Interviewer: The target is a kinesin light chain sequence from leotiomyceta: METSKTTLGVDHPDTLTSIANLASTFWNQGRWEEAEQLQVLVTETSKTKLGVDHPSTLTSMDNLASTYIDQDQWQEAEQLQVLVMERSKTKLGVDHPDTLTSMANLAFT

The starting antibody Fv is: VH: QVQLVQSGAEVKKPGSSVKVSCKASGGSFSNYSFSWVRQAPGQGLEWMGGIIPNVDDINYAQKFQGRVTITADESTSTAYMELSSLRSEDTAVYYCARDLGPGMPQGLAYWGRGTLVTVSS VL: DIQMTQSPSTLSASVGDRVTITCRASEGKSLYLAWYQQKPGKAPKLLIYKASYLQSGVPSRFSGSRSGTEFTLTISSLQPDDFATYYCQQNRKGTWTFGGGTKVEIK

Modelled complex:
Amino acid sequence: METSKTTLGVDHPDTLTSIANLASTFWNQGRWEEAEQLQVLVTETSKTKLGVDHPSTLTSMDNLASTYIDQDQWQEAEQLQVLVMERSKTKLGVDHPDTLTSMANLAFT
Amino acid sequence: QVQLVQSGAEVKKPGSSVKVSCKASGGSFSNYSFSWVRQAPGQGLEWMGGIIPNVDDINYAQKFQGRVTITADESTSTAYMELSSLRSEDTAVYYCARDLGPGMPQGLAYWGRGTLVTVSS
Amino acid sequence: DIQMTQSPSTLSASVGDRVTITCRASEGKSLYLAWYQQKPGKAPKLLIYKASYLQSGVPSRFSGSRSGTEFTLTISSLQPDDFATYYCQQNRKGTWTFGGGTKVEIK
Repeated sequence: METSKTTLGVDHPDTLTSIANLASTFWNQGRWEEAEQLQVLVTETSKTKLGVDHPSTLTSMDNLASTYIDQDQWQEAEQLQVLVMERSKTKLGVDHPDTLTSMANLAFT
Repeated sequence: QVQLVQSGAEVKKPGSSVKVSCKASGGSFSNYSFSWVRQAPGQGLEWMGGIIPNVDDINYAQKFQGRVTITADESTSTAYMELSSLRSEDTAVYYCARDLGPGMPQGLAYWGRGTLVTVSS
Repeated sequence: DIQMTQSPSTLSASVGDRVTITCRASEGKSLYLAWYQQKPGKAPKLLIYKASYLQSGVPSRFSGSRSGTEFTLTISSLQPDDFATYYCQQNRKGTWTFGGGTKVEIK
């Protein structure tokens, strides 16, 4: 991770991928706060570099919402899931499978 | 396109070890999660463990802890699974599989054809 | 490791039937559940990931849904190609766990 971050810059896709994988490692270990910190960085950088409607950005929002749920931060999770749903409707249409998934996830919270 | 090519079938004696290889091509290797899944004849699927090579994140199913070793060689884009202290119950097809994308786990989208390991005396 | 209880273990159905397969997780928080189809002698094929996302190339008659700790795979109108064994799989804390499988047979 540090080599990727230093060599390519924090905004480079390979660096974001390395940070996402490290967040997954922390998430796997139950280290929710550390996973959240990295997932926020991935999400915010992806919004800037790829756009809010990009599938990778929406995926990172889903992942961050899951980590918020693990920490019982339901309101923060709901805020992200609403955004994912709204962006999915705008870009993909209401009947698209990804839109239906985000609606189902929101109903869960 | 992503392809996973596994080593050939093996016949082993009880008490020995087996090491199965899985060579990936058609995509990036180090950023993705690779899993080993086995299936005994007429039985269901069992996840044995997995690895994310670039962060060296290795996880094992509790059932196989202590008998299984999973490694990766980034220079050859090859994942390995070694199972020791073989018993007849370890007779199975052993699959390697790659997750759909990097980061948080999503689903095993790409599968090898499987390697039959037969354990008999 | 989490526990996955998949039901039913065997299901008899006719072409055109609506088929529902259920997996229940021992923990209720994870979003990461996948559904697979497997035919004899073949590797499993990913159908659904993250509970309800449809994998590319999978027919739209397949859908996944979630209610609490219960996850459902639905085939809206069973086709001849759909007679197979289905598995769920969930990830939690670095481990994956498969359900016991559901064999869908001709009635």

Where do they meet?

Designer: Mainly along the target's helices, with VH around T17, N21 and T25, and VL around W27 and an acidic stretch including D62 and D70. Antibody residues carry VH or VL, numbered sequentially along each chain; unlabelled residues are the target's. All structures and the effects of each substitution are inferred from computed models, not measured.

Interviewer: VH D57 hydrogen-bonds to T25 and N28. With VH D57Y, would binding suffer?

Designer: No, predicted binding improves, making this the best design so far. The tyrosine lies against T25, N28 and Q29, and that broader packing probably outweighs the lost hydrogen bonds.

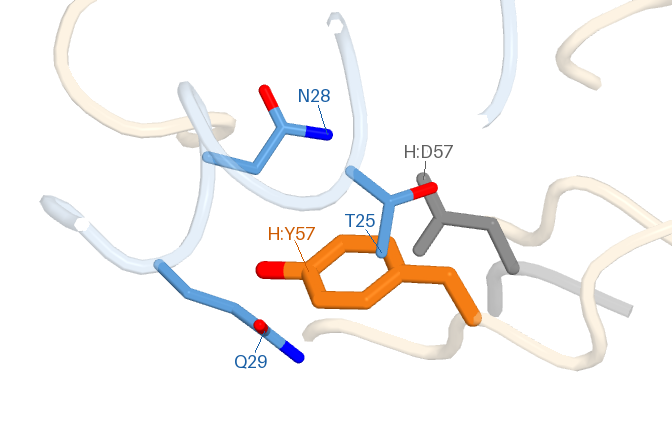
VH D57Y beside T25, N28 and Q29, with the old side chain gray, the new orange and target residues blue. These views use one predicted model apiece and draw its polar contacts as dashes; the discussion ignores those that don't recur across predictions.

Interviewer: VH I52 rests on N21, and VL Y53 hydrogen-bonds to D62. Your verdict on VH I52V with VL Y53F: tighter, looser or the same?

Designer: Looser, as modelled. The valine loses steady contact, while the phenylalanine meets D98 and T101 but lacks the hydroxyl for D62. Either loss could matter.

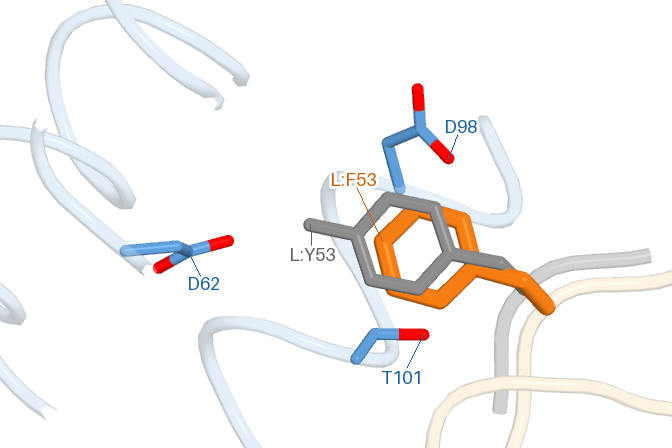
VL Y53F with D62, D98 and T101.

Interviewer: VL G28 grazes F108, and the VL G94 backbone bonds to N28. How do VL G28P and G94S affect the bound state?

Designer: It is predicted to be destabilised. Proline packs against F108, but serine only brushes N28, and VL K29 loses I69 and D72. These loops may need glycine's backbone freedom.

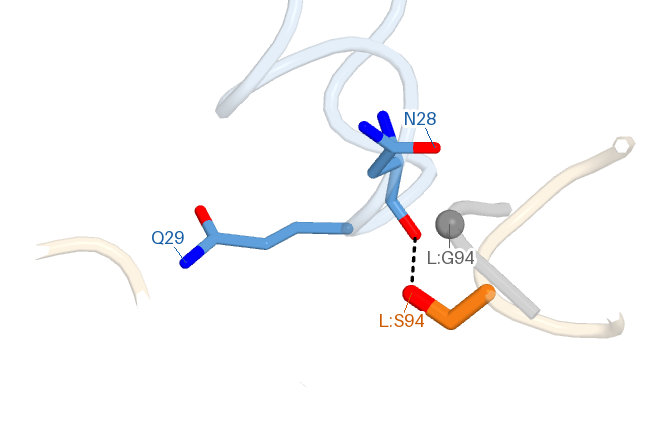
VL G94S with N28 and Q29.

Interviewer: VL N91 skims W27, and VL K93 leans on W32. Gain, loss or no change from VL N91A plus K93T?

Designer: Essentially no predicted change, so neither is kept. Both new residues only graze the target, suggesting the old side chains contribute little here.

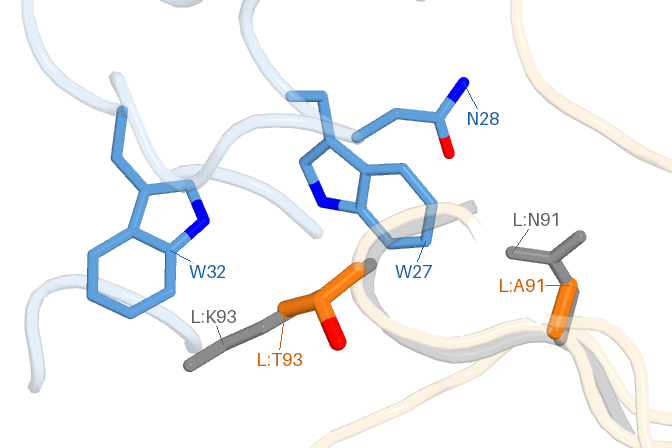
VL K93T and N91A with W27, N28 and W32.

Interviewer: In CDR-L2, VL K50 brushes T59 and D62, the VL S52 backbone bonds to T101, and VL Y53 bonds to D62. Would VL K50E, S52A and Y53N hurt binding?

Designer: Yes, severely in the prediction, with no reliable placement remaining. Glutamate near D62 may be repelled, though any of the three could contribute.

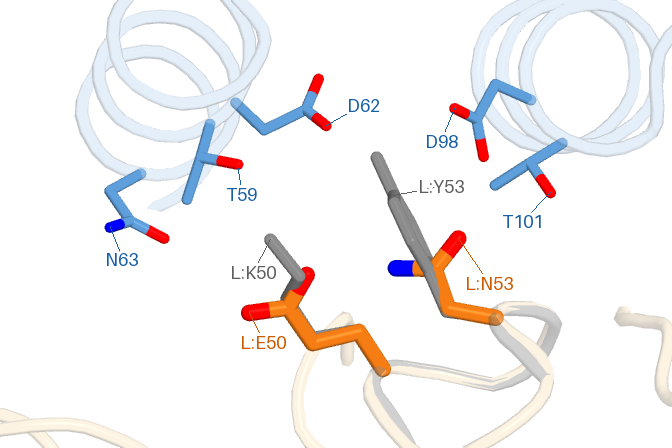
VL Y53N and K50E, overlaid on the earlier design's pose, with T59, D62, N63, D98 and T101.

Interviewer: VL Y32 packs against W27 and S66 and hydrogen-bonds to N63. Is VL Y32E tighter, looser or the same?

Designer: Predicted looser. Glutamate still touches W27 and bonds to S66, but gives up N63, and neighbouring CDR-L1 packing is lost. The aromatic ring probably fills this space better.

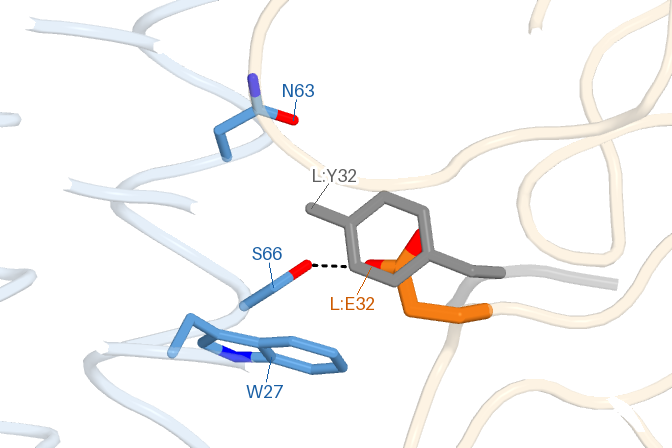
VL Y32E with W27, N63 and S66.

Interviewer: VL K29 touches I69 and forms a salt bridge with D72. What happens to the bound state with VL K29S, Y32Q and K93S, which also replace side chains against W27 and W32?

Designer: It is greatly destabilised in the model, which finds no convincing arrangement. Removing a ring and two positive charges together probably costs both packing and attraction to this acidic surface.

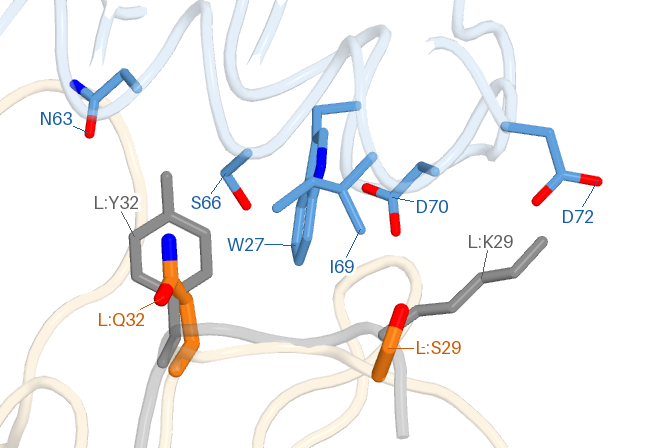
VL Y32Q and K29S with W27, N63, S66, I69, D70 and D72.

Interviewer: VL R92 pairs with D70, as VL K29 does with D72, while VL S52 bonds to T101. Gain, loss or no change from VL K29Y, S52A and R92Y?

Designer: A predicted loss. Alanine keeps the backbone bond, but the tyrosines hardly reach the target. The missing salt bridges are the likeliest cause.

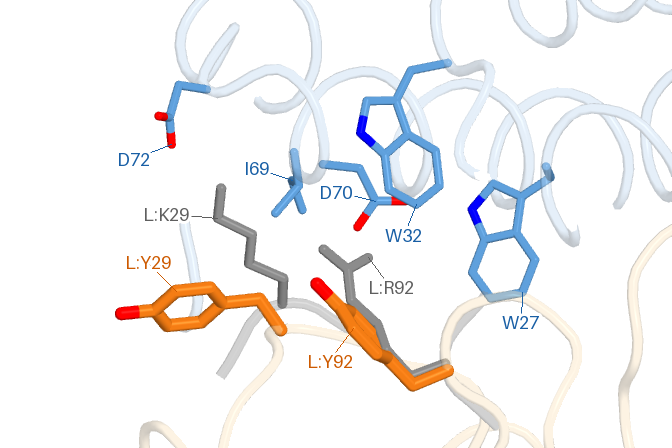
VL K29Y and R92Y with W27, W32, I69, D70 and D72.

Interviewer: VH N31 touches T17, its backbone and that of VH G103 bond to N21, and VL K93 meets W32. Would binding suffer with VH N31G, VH G103S and VL K93R?

Designer: Yes, the predicted drop is large, and the placement becomes uncertain. Adding or removing a side chain could distort the backbones that hold N21, but no substitution is isolated.

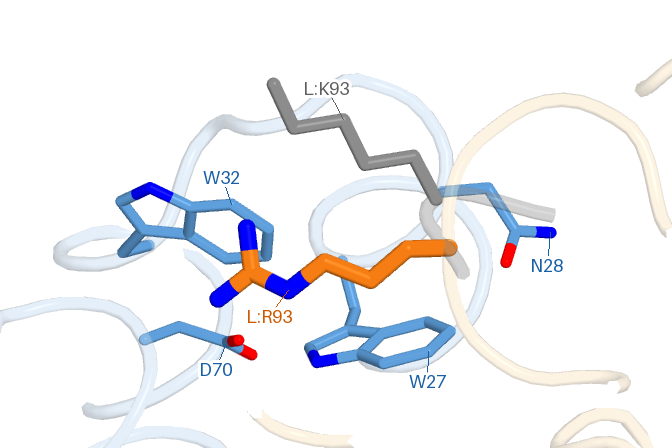
VL K93R, overlaid on the earlier design's pose, with W27, N28, W32 and D70.

Interviewer: Your verdict on VL R92S with G94T, at the residues bonding to D70 and N28?

Designer: Looser, by prediction. Serine merely skims W27 and threonine makes no lasting contact, so losing both polar links plausibly explains it.

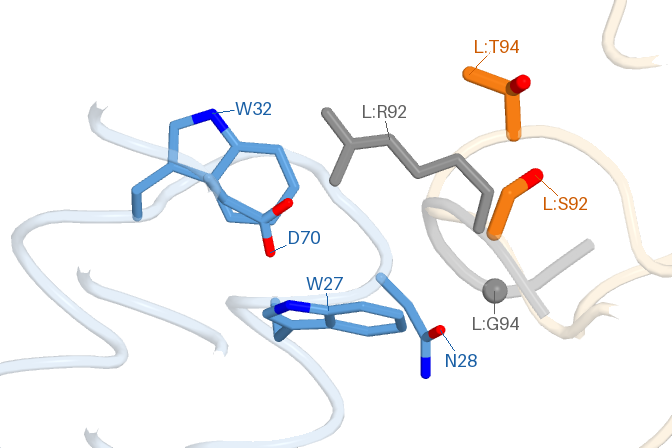
VL R92S and G94T with W27, N28, W32 and D70.

Interviewer: VL L31 lies against S66, I69 and F108, and VL S52 holds T101 through its backbone. How does the bound state respond to VL L31I and S52L?

Designer: It is stabilised in the model, and both carry into the best design so far. Isoleucine settles against D62 and S66, and leucine against S102. Nonpolar shape may fit better, though the credit cannot be divided.

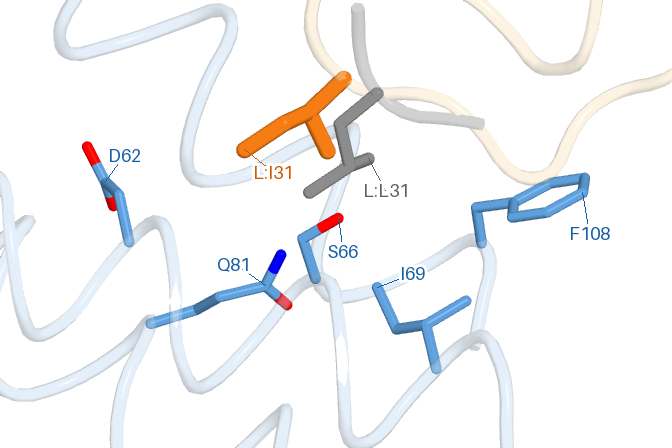
VL L31I with D62, S66, I69, Q81 and F108.

Interviewer: Next come VL I31L, L52R and G94V, at the contacts with D62 and S66, S102, and N28 respectively. Gain, loss or no change?

Designer: A large predicted loss, with no dependable docking. VL L31 was tolerated earlier, so suspicion falls on the charged arginine or the valine replacing a flexible glycine.

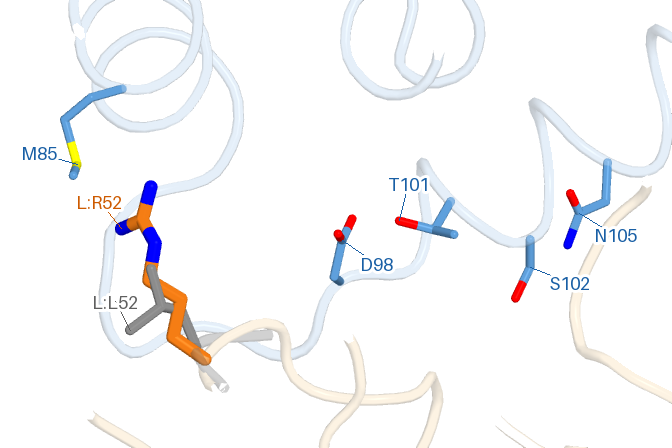
VL L52R with M85, D98, T101, S102 and N105.

Interviewer: VL I31 sits against D62 and S66. Would VL I31K alone weaken binding?

Designer: Yes, predicted binding suffers. Lysine forms a salt bridge with D62, but VL Y53 loses its bond there. The new pairing may not repay the cost of stripping water from the charges.

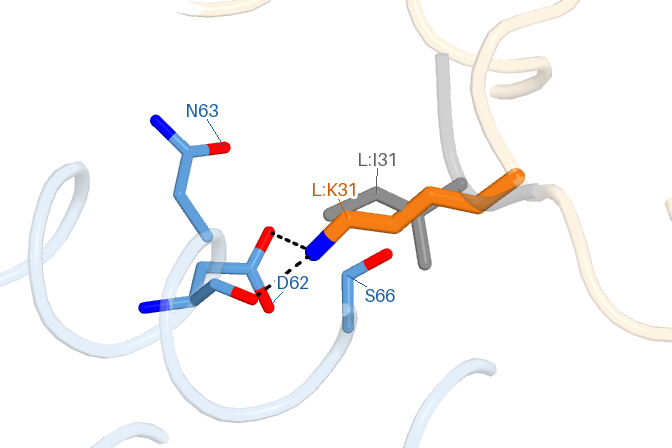
VL I31K with D62, N63 and S66.

Interviewer: VH N31 contacts T17 and N21, VH Y57 covers T25, N28 and Q29, and VL N91 grazes W27. Are VH N31L, VH Y57D and VL N91Y together tighter, looser or the same?

Designer: Predicted tighter, and all three enter the best design so far. Leucine keeps the T17 and N21 contacts, aspartate regains its hydrogen bonds, and VL Y91 packs against W27 while bonding to N28. The antibody also shifts, pairing framework VL R18 with D95. The new ring may help, but its effect is not separated.

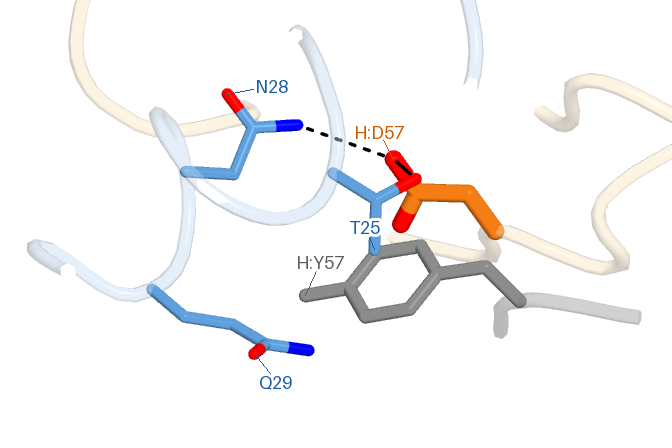
VH Y57D with T25, N28 and Q29.

Interviewer: VH I52 still rests on N21. What does VH I52V alone do to the bound state?

Designer: It is about unaltered in the prediction, so isoleucine stays. Valine reaches N21 in this pose, apparently well enough.

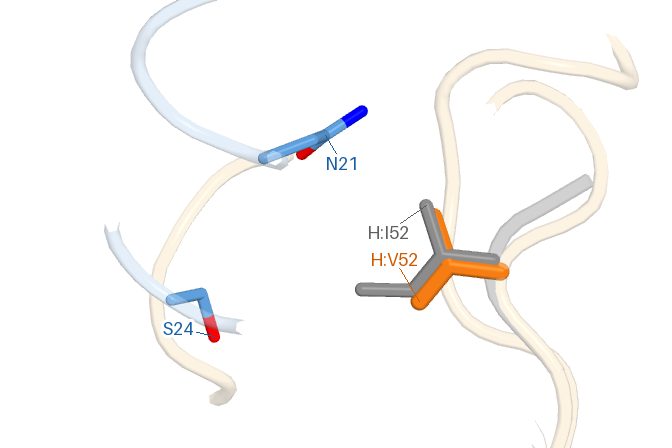
VH I52V with N21 and S24.

Interviewer: VH D57 again bonds to T25 and N28. Gain, loss or no change from VH D57F?

Designer: A predicted loss. The ring packs against both without hydrogen bonds, and distant VL contacts with V94 and D95 disappear. Tyrosine helped earlier, so the preference may depend on the pose or on its hydroxyl.

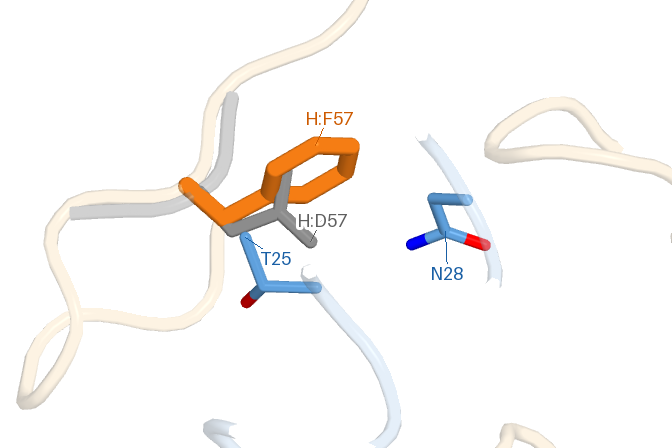
VH D57F with T25 and N28.

Interviewer: VL L52 now pairs backbones with G93 and touches V94 and M103, while VL Y91 holds W27 and N28. Would VL L52P with Y91F harm binding?

Designer: Yes, greatly, as modelled. The antibody moves, proline meets T101 instead, and phenylalanine scarcely touches W27. Proline has no backbone NH and phenylalanine no hydroxyl, so both anchors probably weaken.

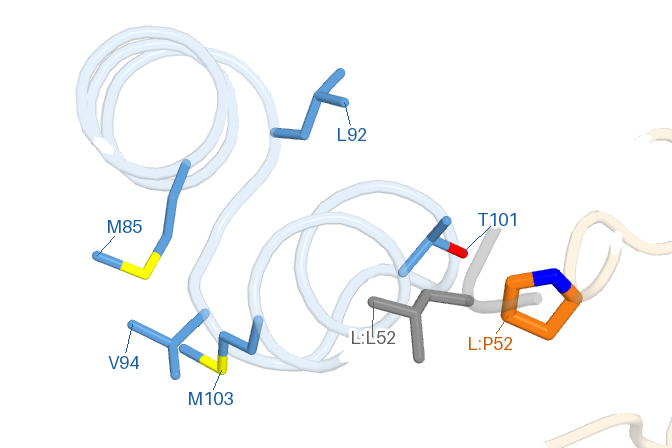
VL L52P with M85, L92, V94, T101 and M103.

Interviewer: And your verdict on VH I52Y, replacing the isoleucine against N21?

Designer: Much looser in the prediction. Tyrosine keeps N21 and bonds to S24, yet VL loses its links to G93 and D95. Its bulk may lever the antibody out of position.

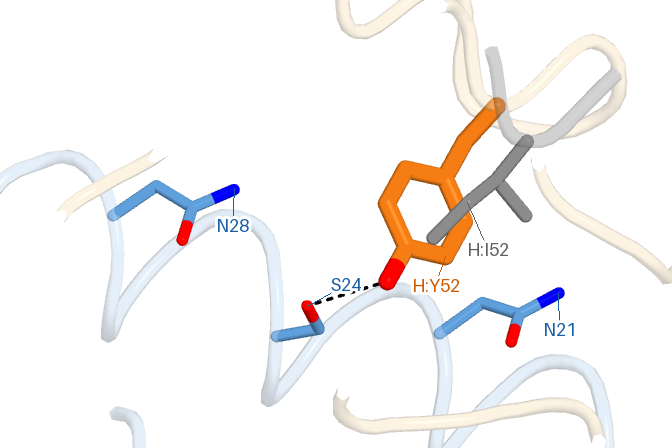
VH I52Y with N21, S24 and N28.

Interviewer: Which design is best overall?

Designer: The one carrying VH N31L and VL L31I, S52L and N91Y, with VH D57 restored. It is predicted to bind far better than the start: VH: QVQLVQSGAEVKKPGSSVKVSCKASGGSFSLYSFSWVRQAPGQGLEWMGGIIPNVDDINYAQKFQGRVTITADESTSTAYMELSSLRSEDTAVYYCARDLGPGMPQGLAYWGRGTLVTVSS VL: DIQMTQSPSTLSASVGDRVTITCRASEGKSIYLAWYQQKPGKAPKLLIYKALYLQSGVPSRFSGSRSGTEFTLTISSLQPDDFATYYCQQYRKGTWTFGGGTKVEIK

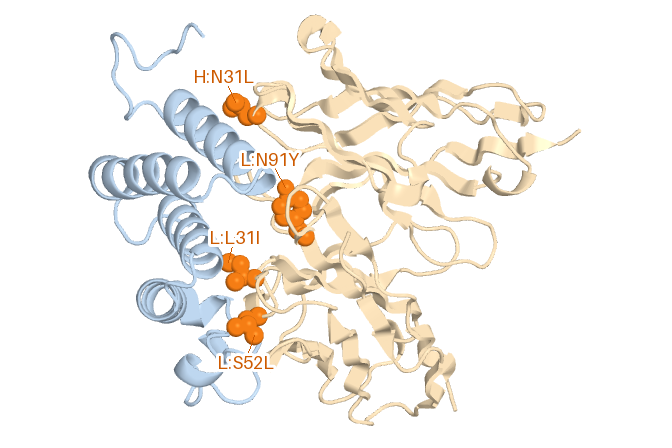
The whole final complex, with the target pale blue, the antibody pale orange and side chains differing from the start as orange spheres.

Interviewer: What does this target want from a binder?

Designer: The predictions favor backbone hydrogen bonds to N21 from VH L31 and G103, with a compact aliphatic residue at VH 52. In the final pose, T25 and N28 suit VH D57. Around W27, they favor tyrosines at VL 32 and 91, combining packing with hydrogen bonds. D62, D70 and D72 pair with VL K50, R92 and K29, while aliphatic residues suit VL 31 and 52, the latter meeting the G93–V94 loop.

They disfavor lysine at VL 31, glutamate at VL 32 and tyrosine at VH 52. On evidence from combined substitutions only, also avoid proline at VL 52, removing those positive charges, or replacing VL G94.